# Fitting a minibinder to an N-acetyltransferase domain

The starting design is a 92-residue minibinder that lays its fourth strand and its helix against a helix of the target, an N-acetyltransferase domain-containing protein from Alphaproteobacteria. Every structure and binding effect here is a model's informed guess, not a measurement.

Target: MDEKIDLVFDPDNERAASYVRDRLSMFNSSRTGKSDYYPCYIFLKGEKSETLGGLLGYIWSDWLFISILWVDEALRGKGHATRLMDAAEDYARYRNCHSAFLDTHTWQARPFYERRGYELFATLDDFPPGHQKFFLKKRLTP

Starting design: MNLSDATILAERDFYKKNDDGNSASMRIRVLRRGDLFYARVRGRRYELRDGEPELADDFTVIYRFDSEAEARRMAEVYEDVRGKNLFKAFLV

In silico complex, binder last:
Amino acid sequence: MDEKIDLVFDPDNERAASYVRDRLSMFNSSRTGKSDYYPCYIFLKGEKSETLGGLLGYIWSDWLFISILWVDEALRGKGHATRLMDAAEDYARYRNCHSAFLDTHTWQARPFYERRGYELFATLDDFPPGHQKFFLKKRLTP
Amino acid sequence: MNLSDATILAERDFYKKNDDGNSASMRIRVLRRGDLFYARVRGRRYELRDGEPELADDFTVIYRFDSEAEARRMAEVYEDVRGKNLFKAFLV
């Protein structure tokens, strides 16, 4: 029995999007034997439990990816970003990660990551126009 | 997060004083509250100012786990990674 198949643009269909993501995840796990995904969410909390900064990322395939690092402007320059990075890398070591990677832009703090031992391995030009996006990685084990 | 009512399952303390009078300490606890387990790390660093220790850094990191074994393993990672390099781990 031949089914008619349509290509449908539907940007609001979160249910279908989730189904597609889940099916790919199942396929990848079946091919690699790696099914474990761990969010890496670390928050800088004030005395009233307010969020003053954070690091967001995830662990999969023995790699830590760091997608967001932010500290409230009033708290910058006081070592908080270093503490967030340390906590994320230590959690990644707990999860047996051998490496970490991240991306950062020309207007952001690439030297901060380089001082922590992250090394450039790819660059996207004009992302956005007039700027570059850098991809950096670091080995977490000796 | 307030874990003052948690049961302390394990505790390790680390301390180092440099020749310049600067010092650092780290306390690692494995905690239980209800069905959850935690690795809690408290770090402090002092700088010598006019002959007196002055607190220069004070922080806490808390990890939550579903088992005691996981929390203990996280504590071991902290000891192995940070226990021998106390000043670098908490100063940069």

On the binder's strand, Asp57 and Phe59 meet target Arg83, Tyr63 reaches target Ala87 and Tyr91, and Phe65 rests on target Tyr94. From the binder's helix, Arg73, Met74 and Val77 also gather around Tyr94, while Tyr78 and Arg82 face target Asp90. All edits are to the binder, and each design is built on and compared with the best so far, the incumbent.

## The fourth strand and the helix

Phe59 rests against target Arg83, and Tyr78 against target Asp90. What happens with F59E and Y78N together?

Prediction: The design is less likely to bind, by the model, and has no dependable pose. Glutamate could pair with arginine, but any such gain apparently fails to offset the loss of two rings.

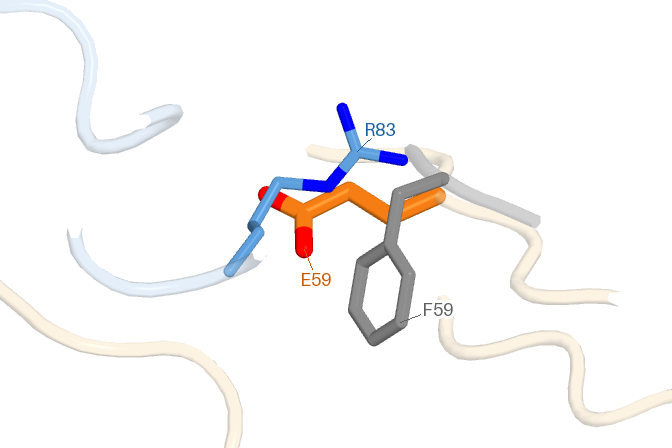
F59E beside target Arg83, with the old side chain gray, the new one orange and target residues blue. These views use one predicted model apiece and draw its polar contacts as dashes; the text follows the consensus of the predictions, so the two can differ.

What if the only edit is Y78D, replacing the helix ring that lies on target Asp90?

Prediction: By the score it is far inferior, and its placement is uncertain. It probably suffers both from losing nonpolar surface and from setting one carboxylate beside another.

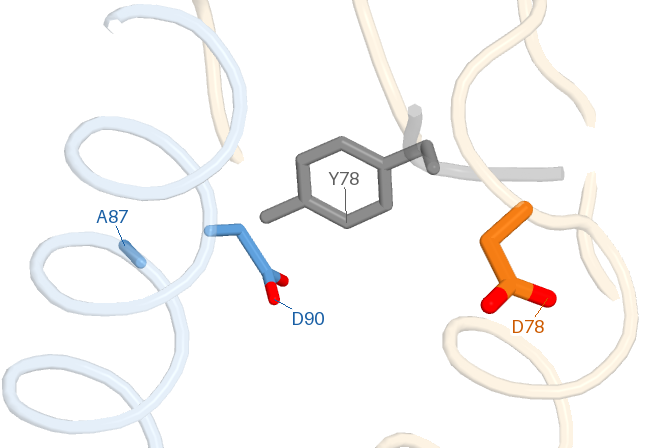
Y78D laid onto the earlier pose, with target Ala87 and Asp90.

Can methionine, in F59M, stand in for the ring against target Arg83?

Prediction: This design is inferior by the score, with no reliable docking. A flat ring may support arginine's side chain better than a flexible hydrophobic chain does.

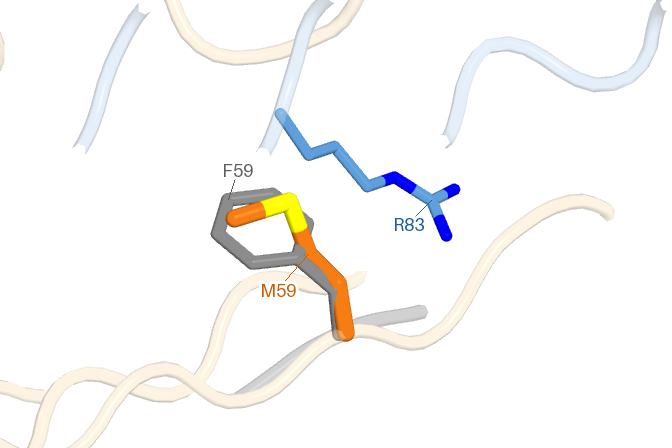
F59M beside target Arg83.

Glu11 and Tyr15, on the first strand, make no steady contact. Phe65 touches target Tyr94, and Arg82 forms salt bridges with target Asp86 and Asp90 while lying near target Arg93. How do E11Q, Y15A, F65P and R82S fare together?

Prediction: Binding is much less likely, by the model, which cannot place the binder with confidence. Proline may disrupt the strand, and serine cannot form salt bridges, but the four effects are inseparable.

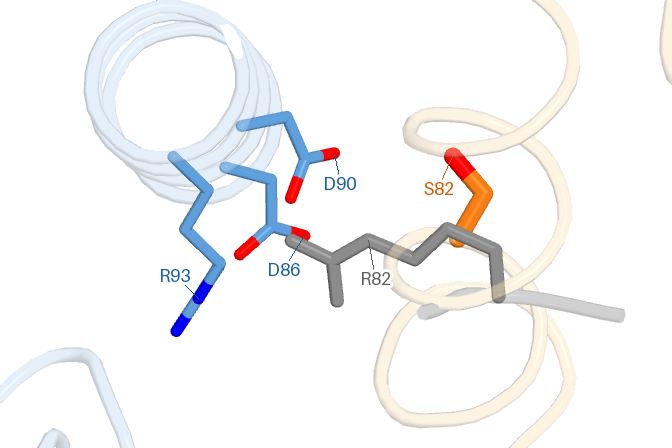
R82S laid onto the earlier pose, with target Asp86, Asp90 and Arg93.

Phe65 and Arg73 both press on target Tyr94, and Arg73 also hydrogen-bonds to its backbone. What do F65H and R73Q do?

Prediction: The pair is inferior by the score and leaves the pose unsettled. A more polar ring and a shorter hydrogen-bond donor may enclose the tyrosine less well.

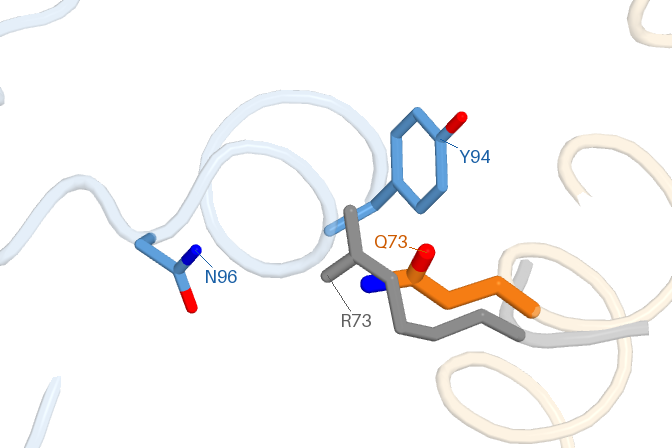
R73Q near target Tyr94 and Asn96.

Suppose those two neighbors of target Tyr94 become lysines, F65K and R73K. What if Y78W, at target Asp90, and V81I, which grazes target Asp90 and Arg93, come with them?

Prediction: The model makes this design far less likely to bind and finds no clear pose. Lost packing around Tyr94 or crowding near Asp90 could each be responsible.

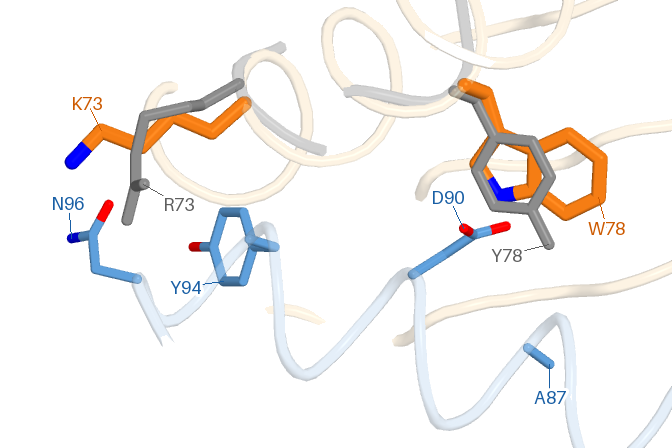
R73K and Y78W laid onto the earlier pose, with target Ala87, Asp90, Tyr94 and Asn96.

Asp57 forms a salt bridge with target Arg83, and Ala89, in the binder's terminal loop, brushes target Asp86. What follows from D57N with A89N?

Prediction: The result is inferior by the score, without a trustworthy pose. Neutralizing Arg83's partner is a plausible cause, though the loop edit may contribute.

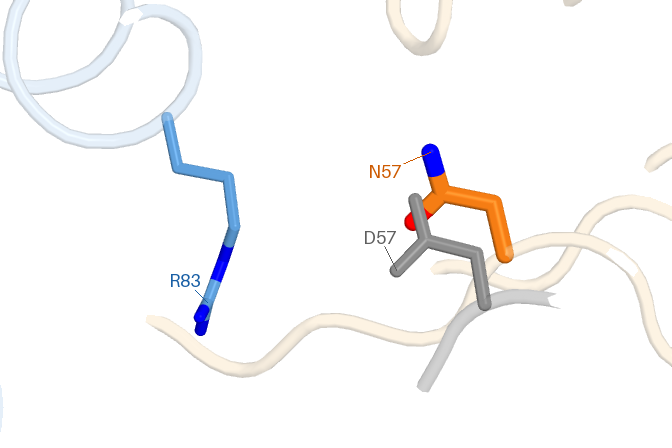
D57N beside target Arg83.

## The end of the helix and the loop beyond

Val81 makes only glancing contact with target Asp90 and Arg93. How does V81S compare?

Prediction: It is more likely to bind, by the model, and becomes the incumbent. Ser81 still only grazes Asp90, but binder Leu91 now settles against target Gly79 and Arg83. A small polar side chain probably suits this charged patch and may let the loop sit closer.

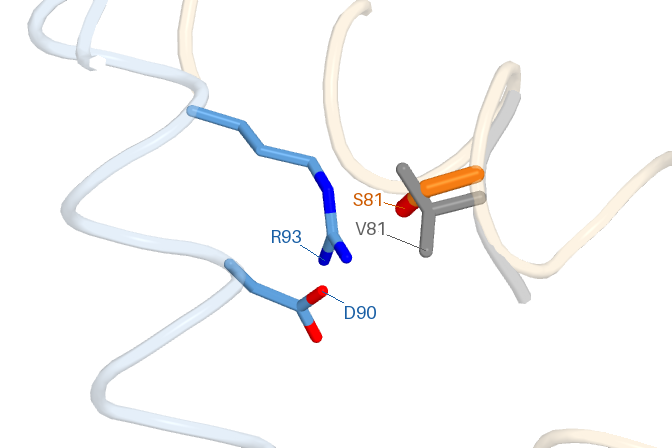
V81S near target Asp90 and Arg93.

Asn85, in that loop, has no steady contact with the target. Does N85K matter?

Prediction: The design is inferior by the score. Lys85 finds no partner either, and binder Leu91 loses its packing on target Gly79, Thr82 and Arg83. The edit may act indirectly, through the loop's shape.

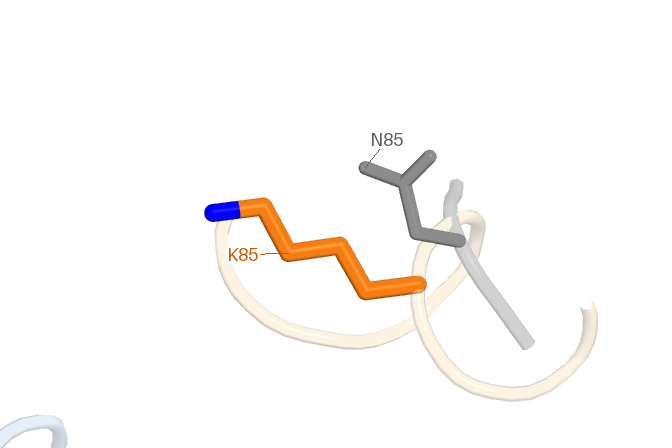
N85K, with the old binder laid onto the new pose and no target residue close enough to draw.

Leu91 itself lies across target Gly79, Thr82 and Arg83. What does a negative charge do there, in L91E?

Prediction: By the model, binding becomes less likely. Glu91 just skims Thr82 and forms no salt bridge with Arg83, suggesting that this spot prefers nonpolar packing.

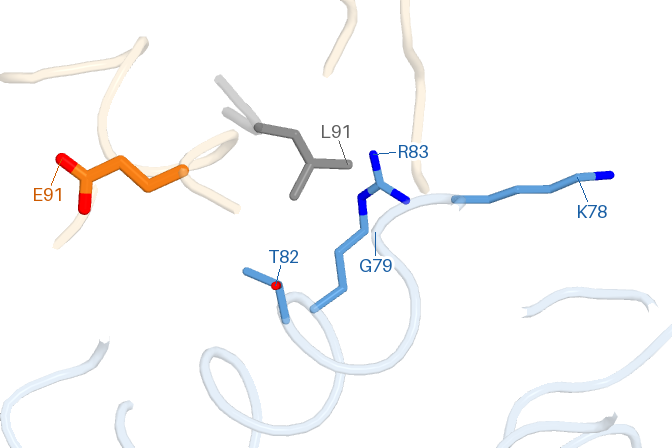
L91E with target Lys78, Gly79, Thr82 and Arg83.

## The aromatic contacts and their surroundings

Tyr63 hydrogen-bonds to the backbone of target Ala87 and packs against that residue and target Tyr91, while Phe65 meets target Tyr94. Are the rings in Y63H and F65Y equivalent?

Prediction: This design is far inferior by the score, and its docking is unresolved. Histidine may be too short to reach the backbone, and the extra hydroxyl at position 65 may fit poorly.

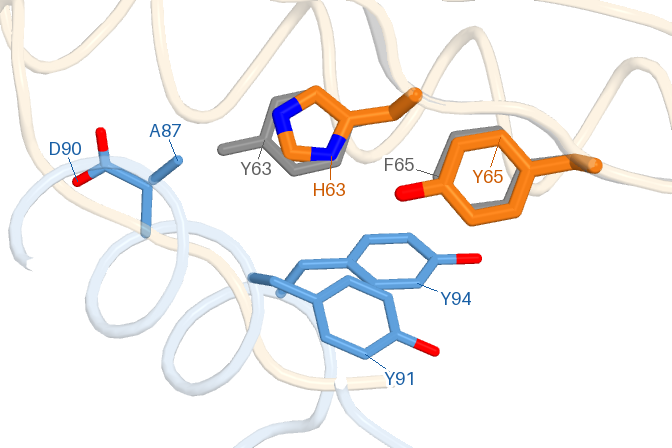
Y63H and F65Y laid onto the earlier pose, with target Ala87, Asp90, Tyr91 and Tyr94.

Neither Tyr15 on the first strand nor Asn85 in the loop holds a steady contact. What about Y15A with N85K?

Prediction: The combination is less likely to bind, by the model, and yields no firm pose. Direct contacts do not explain this, though N85K is unfavorable alone too.

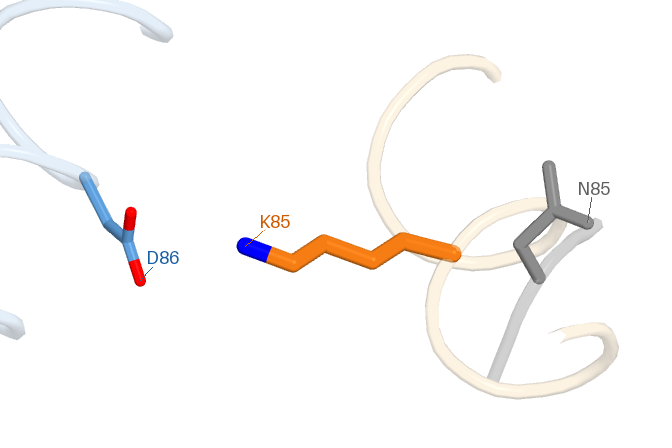
N85K laid onto the earlier pose, near target Asp86.

Tyr78 still leans on target Asp90. How does the uncharged Y78N do by itself?

Prediction: The score rates it far inferior, and no pose is convincing. Since asparagine fares poorly just as aspartate does, charge repulsion is unlikely to be the whole story. Short polar side chains seem ill suited here.

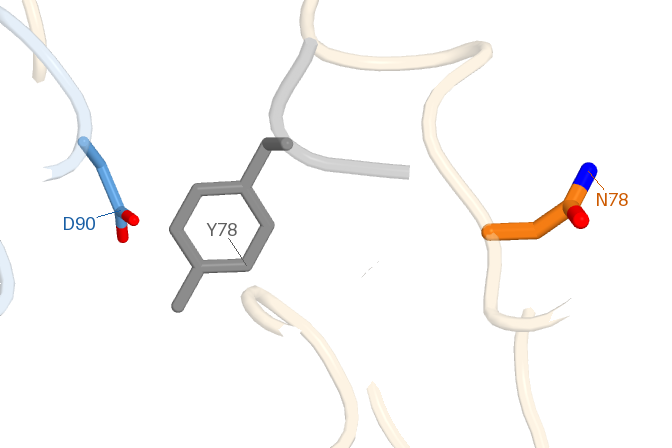
Y78N laid onto the earlier pose, with target Asp90.

Met26 on the second strand and Lys84 in the loop have no regular target partners. What comes of M26L and K84D?

Prediction: The design is superior by the score, and both edits carry forward. Neither new residue engages the target, but binder Arg82 leaves target Asp86 and moves away from the like charge of target Arg93. Relief of that repulsion may help, although neither edit can be singled out.

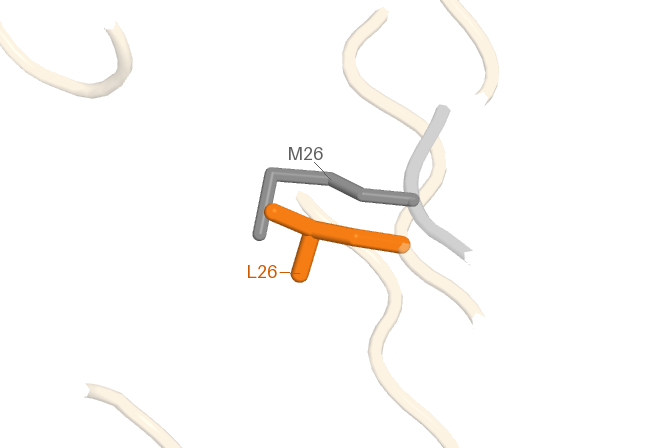
M26L, with no target residue close enough to draw.

With aspartate now next door, what does N85K do at the loop position where asparagine has no steady contact?

Prediction: It is much less likely to bind, by the model. Lys85 stays out of contact, while binder Arg82 regains its salt bridge with target Asp86 and its proximity to target Arg93. An extra salt bridge evidently need not improve a design.

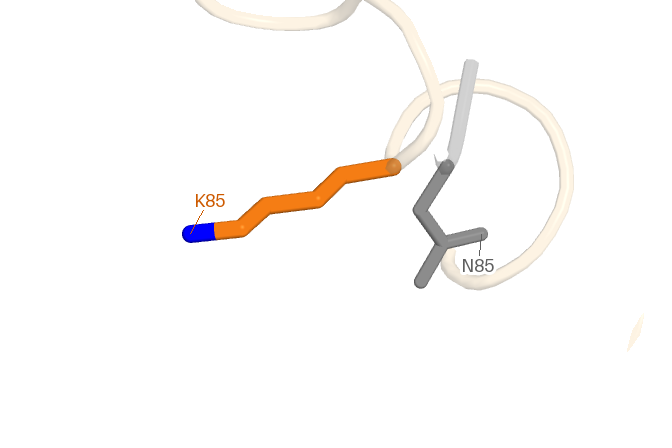
N85K, with no target residue close enough to draw.

## The sheet and the helix face

Glu11 and Arg12 on the first strand and Val41 on the third make no lasting contact, and Tyr78 now only brushes target Asp90. How do E11Q, R12K, V41A and Y78V fare?

Prediction: By the score this design is superior, so it becomes the incumbent. Val78 merely grazes Asp90, and the other three stay clear of the target. Binder Ser81 now hydrogen-bonds to Asp90, binder Val77 shifts from target Arg93 to Asp90, and the backbone of binder Leu91 hydrogen-bonds to target Thr82. Smaller nonpolar residues may let the helix settle, but the credit belongs to the group.

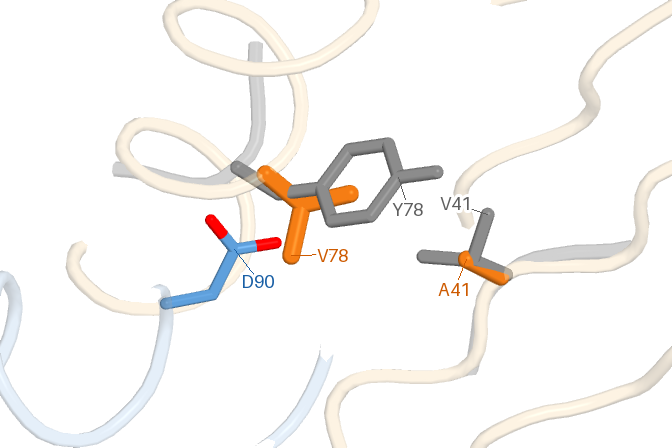
Y78V and V41A, with target Asp90.

Arg45, on the third strand, has no steady partner on the target. What does R45N change?

Prediction: The model finds binding less likely. Asn45 lightly touches target Arg83, and binder Arg82 returns to target Asp86. Binder Leu91 loses its hydrogen bond to target Thr82, and binder Val92 leaves target Gly77. The loop's losses may outweigh the gains.

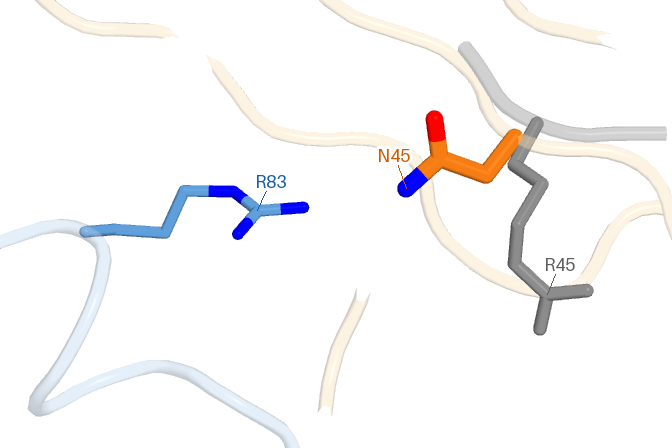
R45N near target Arg83.

Phe59 covers target Arg83, and Tyr63 holds target Ala87 and Tyr91. What happens with F59Y and Y63L?

Prediction: The design is far inferior by the score, with no secure placement. Leucine cannot make tyrosine's hydrogen bond to the Ala87 backbone, a likely cost, though F59Y may share the blame.

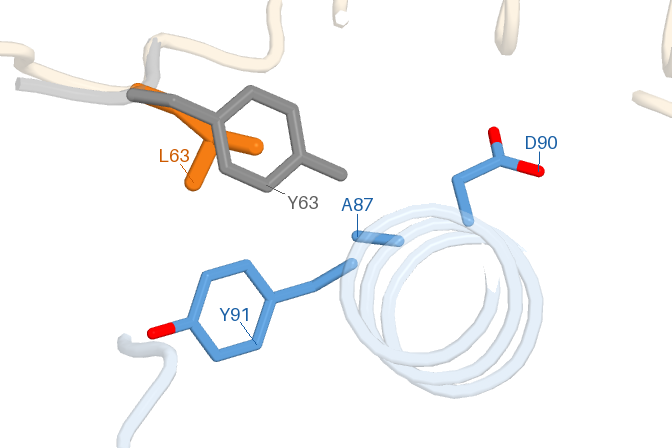
Y63L with target Ala87, Asp90 and Tyr91.

Glu54 sits on the fourth strand without a steady target contact. What is the effect of E54I?

Prediction: It is less likely to bind, by the model. Ile54 gains no partner, and binder Arg82 again engages target Asp86. The backbones of binder Ala89 and Leu91 lose their hydrogen bonds to target Arg83 and Thr82, and binder Val92 leaves target Gly77. The loop seems to loosen, though the contacts do not show why.

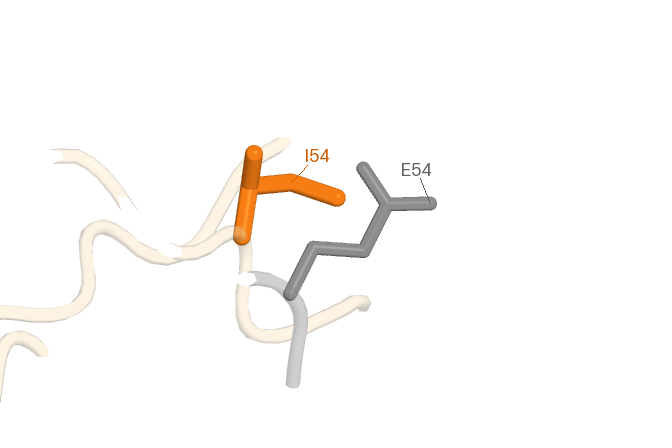
E54I, with no target residue close enough to draw.

## What the target wants from a binder

The best design carries E11Q, R12K, M26L, V41A, Y78V, V81S and K84D. By the model it is far more likely to bind than the starting design, and its interface is confidently predicted.

Final design: MNLSDATILAQKDFYKKNDDGNSASLRIRVLRRGDLFYARARGRRYELRDGEPELADDFTVIYRFDSEAEARRMAEVVEDSRGDNLFKAFLV

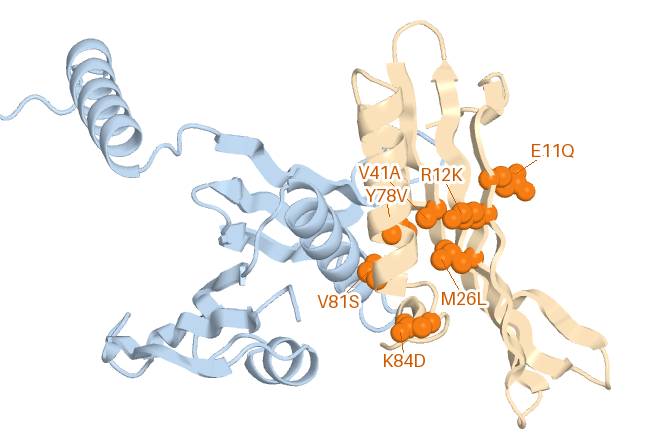
The whole final complex, with the target pale blue, the binder pale orange and side chains that differ from the start as orange spheres.

The predictions favor keeping the binder's fourth strand contacts: an acid at 57 and phenylalanine at 59 for target Arg83, tyrosine at 63 for target Ala87 and Tyr91, and phenylalanine at 65 for target Tyr94. Binder Arg73, Met74 and Val77 complete the setting for Tyr94. Of these positions, only 59 is edited alone, and 74 and 77 are untested.

Around target Asp90, they favor a small hydrogen-bonding serine at binder position 81 and a salt bridge from binder Arg82. Position 78 accepts tyrosine or, alongside other edits, valine. The binder's terminal loop does best lying close, with Leu91 retained, backbone hydrogen bonds to target Thr82 and Arg83, and Val92 against target Gly77.

The predictions argue against short polar residues at binder position 78, lysine at 85, glutamate at 91, and trading the loop's contacts for a salt bridge to target Asp86.